Designing an antibody Fv against a DUF3224 domain-containing protein

The starting design was an antibody Fv modelled across the strands and neighbouring loops of a DUF3224 domain-containing protein from Thermosporothrix. Every structure and outcome here was computed, and none was measured. Numbering runs sequentially along each chain.

Target: MGKRCTSNFKVISWEPQPYDEPEKGATLYRTDLKKVFSGALEAESTVCMLSCESEDGKGYVATERITGRLGERFGSFVVQHGGAMEGDKLVETFGYIVPGSGTDELRGLKGRCSFEHTEQAALFHLDYEFEA

Starting design: VH: EVQLVESGGGLVQPGGSLRLSCAASGYTITYSYIHWVRQAPGKGLEWVGYNIPIYDYSNYNEKFKGRFTISSDKSKNTAYLQMNSLRAEDTAVYYCSRQWILSPVDYWGQGTLVTVSS VL: DIQMTQSPSSLSASVGDRVTITCRASQAIGRQLAWYQQKPGKAPKLLIYSASKLYTGVPSRFSGSGSGTDFTLTISSLQPEDFATYYCQEYSRNKYTFGQGTKVEIK

Structure prediction before any mutation:
Amino acid sequence: MGKRCTSNFKVISWEPQPYDEPEKGATLYRTDLKKVFSGALEAESTVCMLSCESEDGKGYVATERITGRLGERFGSFVVQHGGAMEGDKLVETFGYIVPGSGTDELRGLKGRCSFEHTEQAALFHLDYEFEA
Amino acid sequence: EVQLVESGGGLVQPGGSLRLSCAASGYTITYSYIHWVRQAPGKGLEWVGYNIPIYDYSNYNEKFKGRFTISSDKSKNTAYLQMNSLRAEDTAVYYCSRQWILSPVDYWGQGTLVTVSS
Amino acid sequence: DIQMTQSPSSLSASVGDRVTITCRASQAIGRQLAWYQQKPGKAPKLLIYSASKLYTGVPSRFSGSGSGTDFTLTISSLQPEDFATYYCQEYSRNKYTFGQGTKVEIK
């Protein structure tokens, strides 16, 4: 019943803004960015990312609206995802399709997602199904 | 530890092209920004642009858009500055530098000299 | 784009002097400002980030202050190794701007 697809993506805009600048501790940033996906997903997205970055580690969470074509279905959906690093080491990741966020032909879409960065590509993995 | 080594500088004619390399060691460039900053003889520092390897995204000082391209190759842990349509005023030492967080750059290479002259 | 103006362009000072360098941004940049030191023939080195945070290994005689548009680098007691050119740099947005630099020379 469930399907898995993989797409390439590329960031096409990157707009960081600080929103919490304490004298002690890491600055918190909101970054607005946009992506383009190709492959199984032919789409664009807008992302609101919240991050905390320090010399010892980094963390982020994001809400991302993806609009376009998944296979033969057109519509939009929202994913929420995040990750954390200690130094250069990735120690935590998560990603999911926000329930109820699918529109048009993507209505009922649910599942999980992940982002993978290899030496050759930036990849988006989607494990999904549609509620009947 | 963290080291950045620029290479590829030299003498080039006006209108020519040159590609600079910034080889990183002691860390993985994937989760950082790599900046290029130049300094003309006797002048101050001028930001050229950066690449974010994990996002395959580059941004530039508007002055250089269209002529300069910044990229990276995660498999070689190396960043690049491709310079086209070079002019005499592009003569400078070109530095690469690392930005580990959304903050200032913290490590710099030694620089590589580019001379644009007839 | 943001313009960064440093003051003064150069100064002469003696060992032991208190030195103050200022940097003004053309629009508000919060605390997203760094200070660098550069000696002749060398790459710049980071001294201060986030306007006032001392980078690891930097002597405590260096300090920074300010927010918004006006920023100051202070060297409380100038040492022989502090004769150099100092640059401010903003990193508040997706583009970056250096000040024109301040040369600190021996009197």

VH Y33, I52, Y55 and Y57 gathered around target W14, while VH Y31 and W100 made backbone hydrogen bonds to target K58. In CDR-H3, VH I101 and L102 lay against target E53, with L102 also reaching target P16 and Y29. VL R31, Q32 and K53 met the target loop running from E21 to G25. Each design below was compared with the incumbent, the best design up to that point.

1. Through VH S103D the binder was modified, and its predicted affinity rose. Serine at this CDR-H3 position had grazed target Y29, and aspartate grazed both Y29 and T27. Elsewhere, VL K53 gained a hydrogen bond to the backbone of target P22, while VL Q32 lost one to target E21. These mixed changes did not clearly explain the gain. The design became the incumbent.

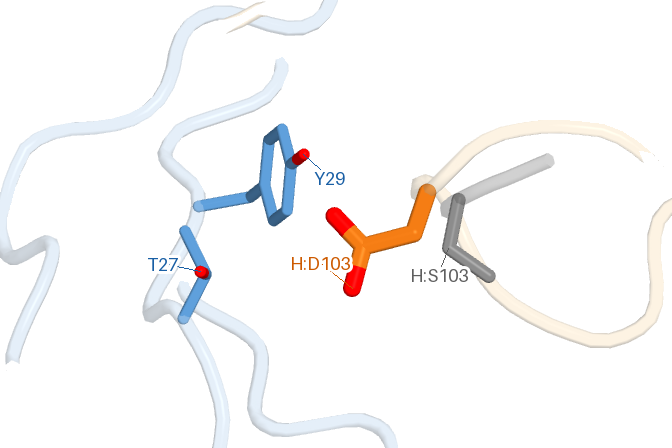
VH S103D beside target T27 and Y29, with the old side chain in gray, the new one in orange and target residues in blue. Only one of the repeated predictions is pictured each time, with dashes for its possible hydrogen bonds; only those that persist from model to model count as bonds in the text.

2. In the VH T28S variant, predicted recognition of the target was intact. Threonine had hydrogen-bonded to target D88, whereas serine made no lasting contact, suggesting that this bond contributed little. The incumbent stayed.

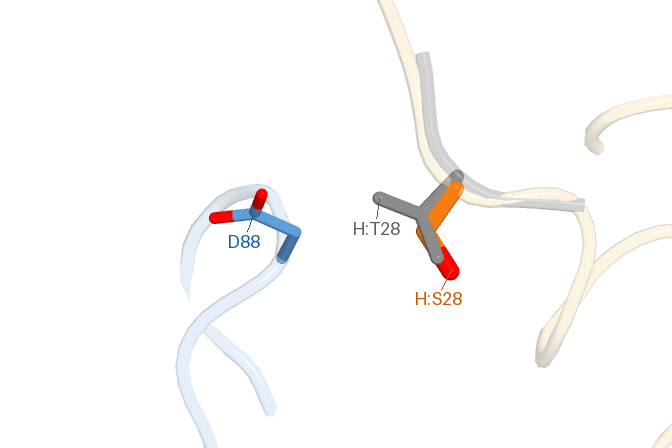
VH T28S near target D88.

3. When VH Y55F + VL S50T was introduced into the incumbent, predicted binding held steady. Phenylalanine kept the tyrosine's contacts with target V11 and W14 and added H117, so the ring seemed to matter more than its hydroxyl. VL T50, like the serine, only brushed target T27. Neither mutation was kept.

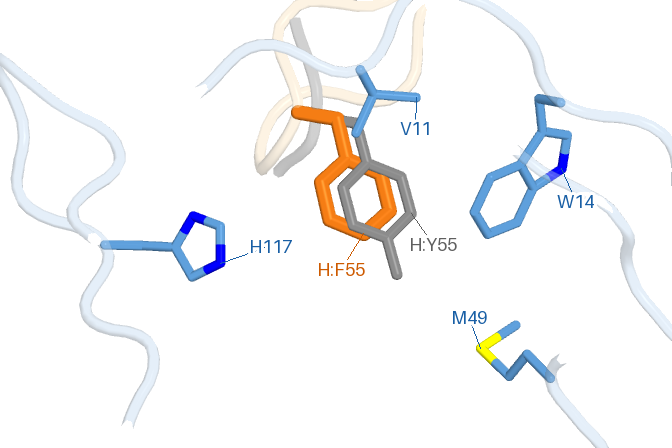
VH Y55F among target V11, W14, M49 and H117.

4. Given VH D103F, the binder was expected to bind worse. The aspartate's light contacts with target T27 and Y29 gave way to a ring resting against target E55. A bulky nonpolar group beside a carboxylate probably suited this spot less than a small polar one. Aspartate remained.

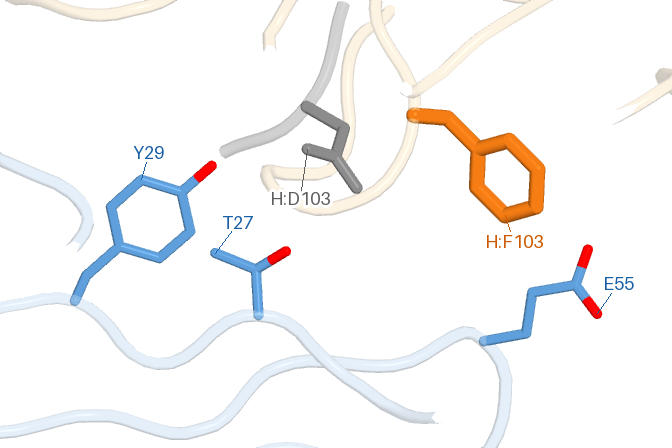
VH D103F with target T27, Y29 and E55.

5. With VH I101T + VL S92A, predicted affinity rose. Threonine lay against target E53 and S54 as isoleucine had, and its smaller, hydroxyl-bearing side chain may have better suited these polar neighbours. VL A92 skimmed target P16, Q17 and P18, where serine had skimmed only P16. VH L102 lost its packing against target E53. Neither mutation could be credited alone, and both entered the incumbent.

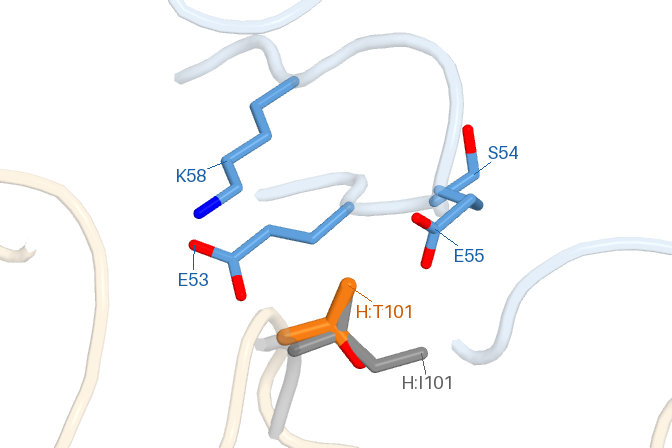
VH I101T beside target E53, S54, E55 and K58.

6. In the variant carrying VH Y55F alone, modelled recognition was essentially unchanged. Both rings sat against target V11, W14 and H117, supporting the inference that the hydroxyl was dispensable. Tyrosine was retained.

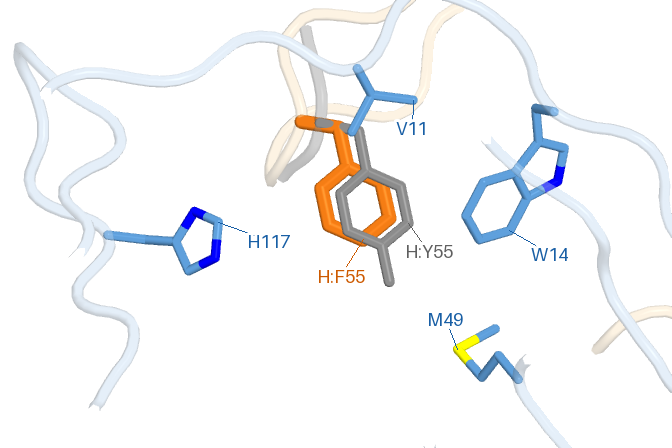
VH Y55F with target V11, W14, M49 and H117.

7. When VH V105I was introduced, predicted binding held steady. Neither side chain made sustained contact with the target, so the extra carbon apparently had little to act on. The incumbent stood.

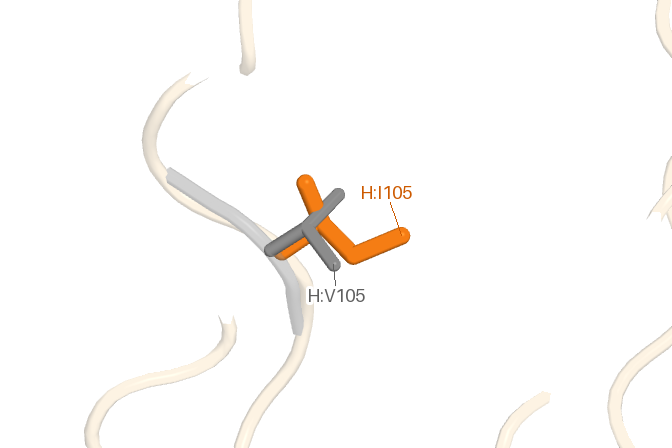
VH V105I, with no target residue close enough to be drawn.

8. Given VH T28S, the current incumbent was expected to bind much as before. Here threonine only grazed target D88, and the serine variant made a backbone hydrogen bond to it. Gaining a bond at this site seemed to matter as little as losing one, and threonine stayed.

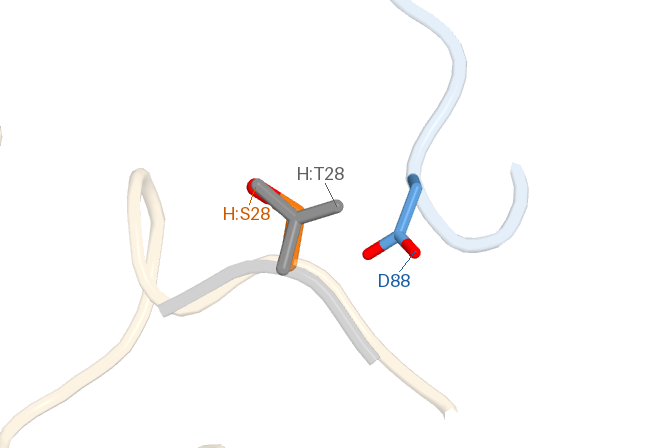
VH T28S beside target D88.

9. The binder was modified through VH T28S + VH V105I, and its predicted affinity stayed level. Serine brushed target D88 as threonine had, and position 105 remained clear of the target. Both mutations, neutral separately and together, were set aside.

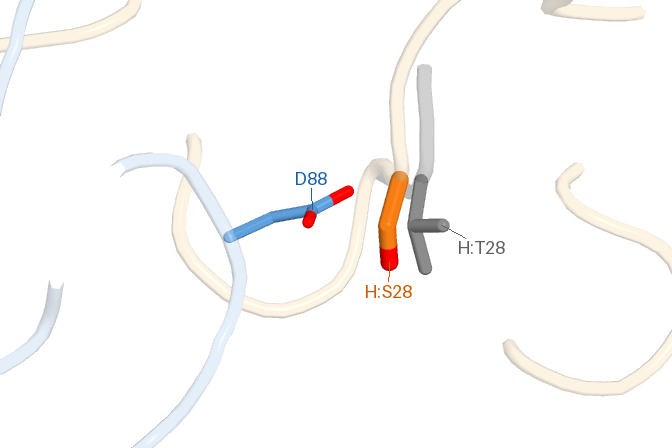
VH T28S and target D88.

10. In the VH Y57V + VL Y91W variant, predicted recognition was preserved. VH Y57 had stretched along target V11, I12, S13 and W14, whereas valine reached only W14. VL W91 hydrogen-bonded to target Y29, which the tyrosine had merely grazed. A gain on VL may have offset a loss on VH, though neither was tested alone. The incumbent stayed.

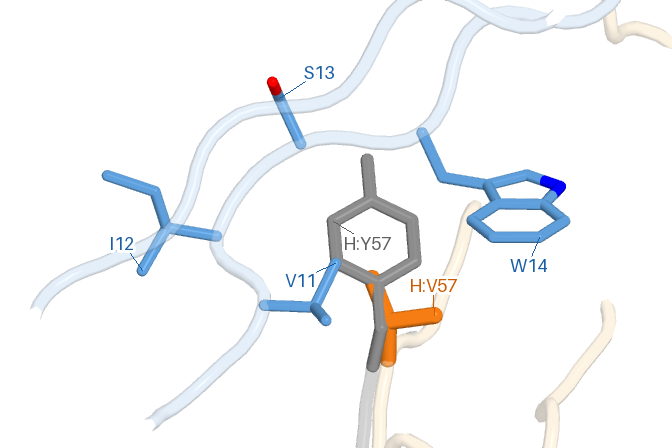
VH Y57V along target V11, I12, S13 and W14.

11. When VH Y57R + VL Q32L was introduced, predicted binding declined sharply. The complex could not be modelled reliably, so the new contacts were unknown. Arginine put a charge where the ring had covered the target strand from V11 to W14. Leucine could not reproduce the hydrogen bond to target Y29 made by VL Q32, which had also rested on target P18. Either change could have been responsible, and both were discarded.

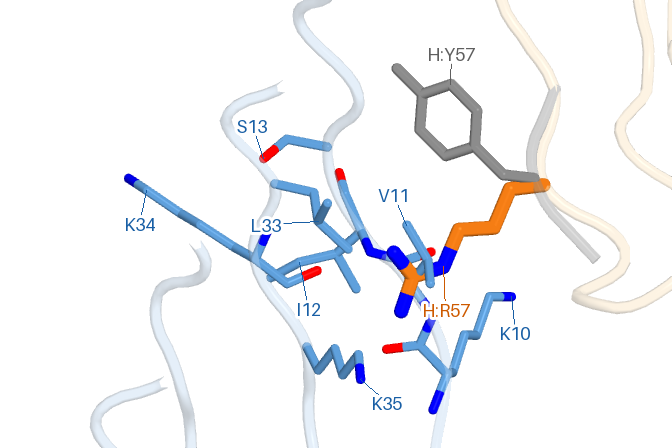
VH Y57R laid onto the incumbent's pose, near target K10, V11, I12 and S13.

12. Given VH Y33Q + VL K53I, the binder was expected to bind no differently. Glutamine took the tyrosine's place against target W14. VL K53 had hydrogen-bonded to the backbone of target P22 and G25 and leaned on E23, while isoleucine only brushed E23. Those bonds seemed expendable, although new contacts, including VH Y55 with target L33, may have compensated. The pair was not adopted.

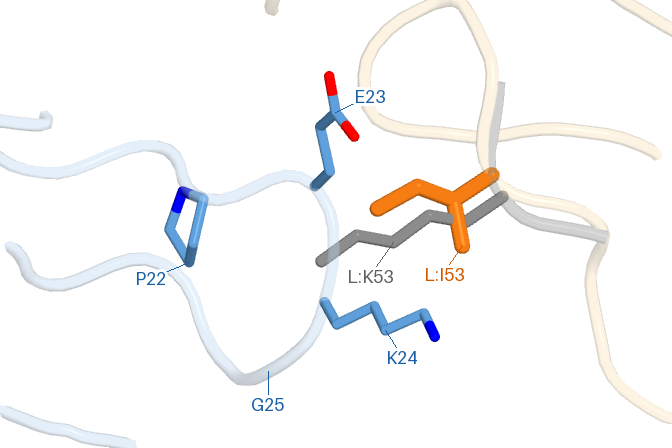
VL K53I beside target P22, E23, K24 and G25.

13. With VH Y57D + VH R98I, predicted affinity fell steeply, and no dependable binding geometry emerged. The pair removed both the ring covering target V11 to W14 and the salt bridge from VH R98 to target E55. As in design 11, a charge at VH 57 accompanied a large loss, but the second mutation prevented assigning blame. The incumbent remained.

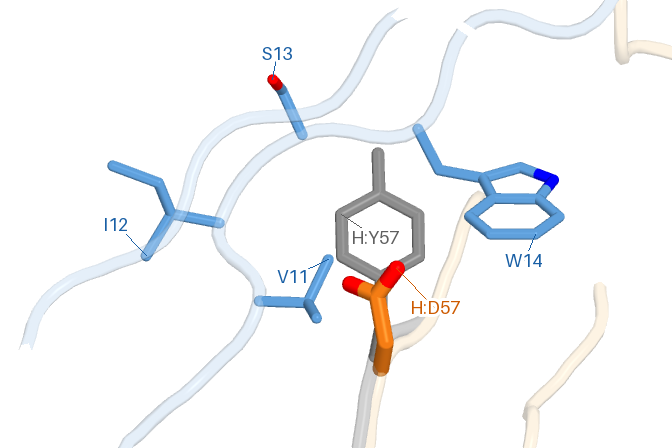
VH Y57D laid onto the incumbent's pose, beside target V11, I12, S13 and W14.

14. In the VH Y33S + VH P104K variant, predicted recognition was better. Serine gave up the tyrosine's contact with target W14, and neither proline nor lysine at 104 engaged the target consistently. Elsewhere, VH Y55 reached target L33, VH K74 hydrogen-bonded to the backbone of target T118, and VL Q32 settled against target Y29, while VH L102 left target P16. The benefit may have been indirect, perhaps through loop shape or added positive charge near an acidic surface. Both mutations joined the incumbent.

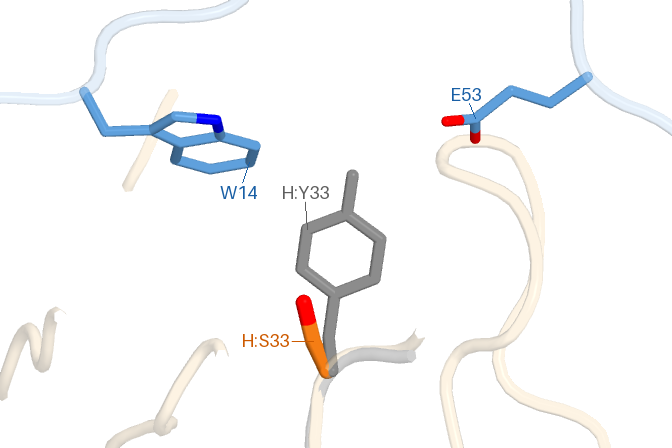
VH Y33S near target W14 and E53.

15. When VH L102E was introduced, predicted binding declined. Leucine had nestled against target W14 and Y29. Glutamate kept the Y29 contact and the backbone hydrogen bond to target E53, but lost W14 and brought its negative charge close to E53. Repulsion and poorer nonpolar contact probably outweighed a new salt bridge from VH K104 to target E55. Leucine was retained.

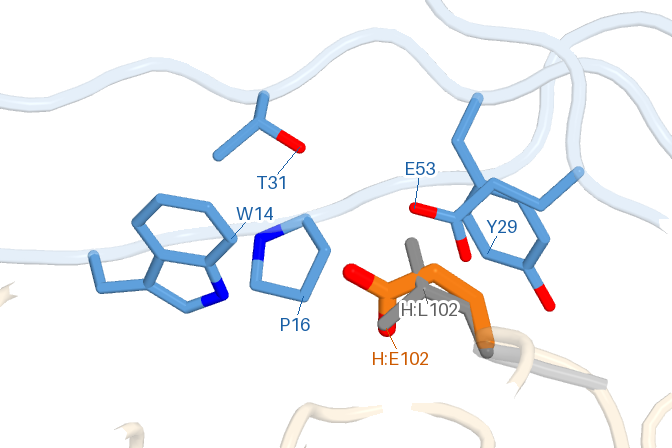
VH L102E among target W14, P16, Y29 and E53.

16. Given VH T101L + VL Q32G, the binder was expected to bind worse. Leucine kept the threonine's contacts with target E53 and S54 and extended to E55, whose salt bridge passed from VH R98 to VH K104. VL Q32 had rested on target P18 and Y29 and hydrogen-bonded to target E21 and Y29, whereas glycine only grazed E21. Losing glutamine and placing a larger nonpolar group among acidic residues were both plausible costs. The incumbent stood.

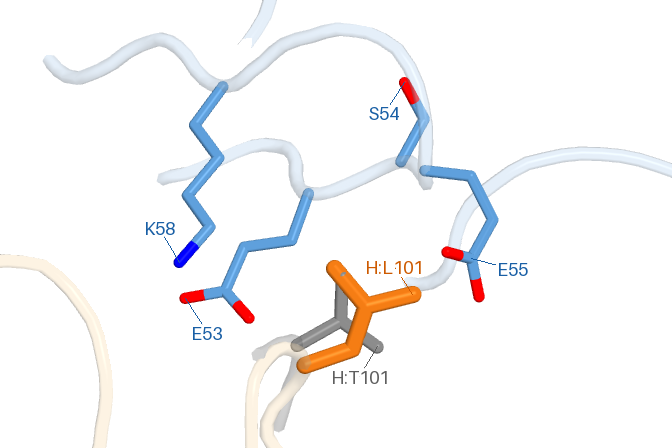
VH T101L beside target E53, S54, E55 and K58.

Design 14 was the best overall, carrying VH Y33S + I101T + S103D + P104K and VL S92A. It was predicted to bind far better than the starting design, with a confidently modelled interface.

Final design: VH: EVQLVESGGGLVQPGGSLRLSCAASGYTITYSSIHWVRQAPGKGLEWVGYNIPIYDYSNYNEKFKGRFTISSDKSKNTAYLQMNSLRAEDTAVYYCSRQWTLDKVDYWGQGTLVTVSS VL: DIQMTQSPSSLSASVGDRVTITCRASQAIGRQLAWYQQKPGKAPKLLIYSASKLYTGVPSRFSGSGSGTDFTLTISSLQPEDFATYYCQEYARNKYTFGQGTKVEIK

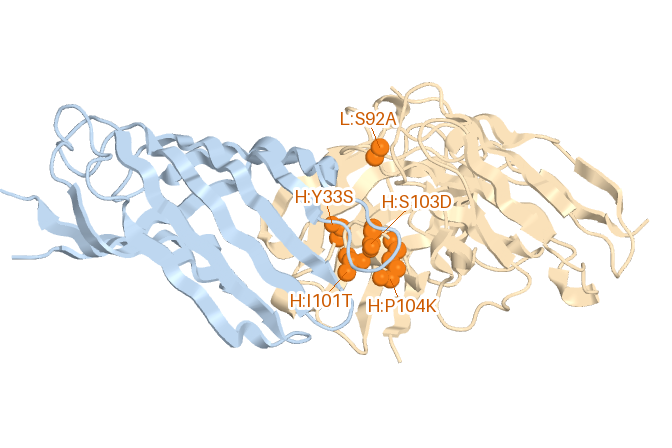
The whole final complex, with the target in pale blue, the binder in pale orange and side chains that differ from the start as orange spheres.

The predictions favored nonpolar cover around target V11, W14 and Y29, supplied by VH Y50, I52, Y55, Y57 and L102. Either tyrosine or phenylalanine served at VH 55, and VH 33 did not need a ring. Beside the acidic stretch from target E53 to E55, they favored a small polar residue at VH 103 and, less certainly, threonine at VH 101. VH R98, paired with target E55, and VL Q32, bonded to target E21 and Y29, appeared worth keeping, although neither was changed alone. Conservative changes at VH 28 and 105 made little difference. The clearest things to avoid were an acid at VH 102 and a bulky ring at VH 103; charge at VH 57 was also suspect, on evidence from paired mutations only.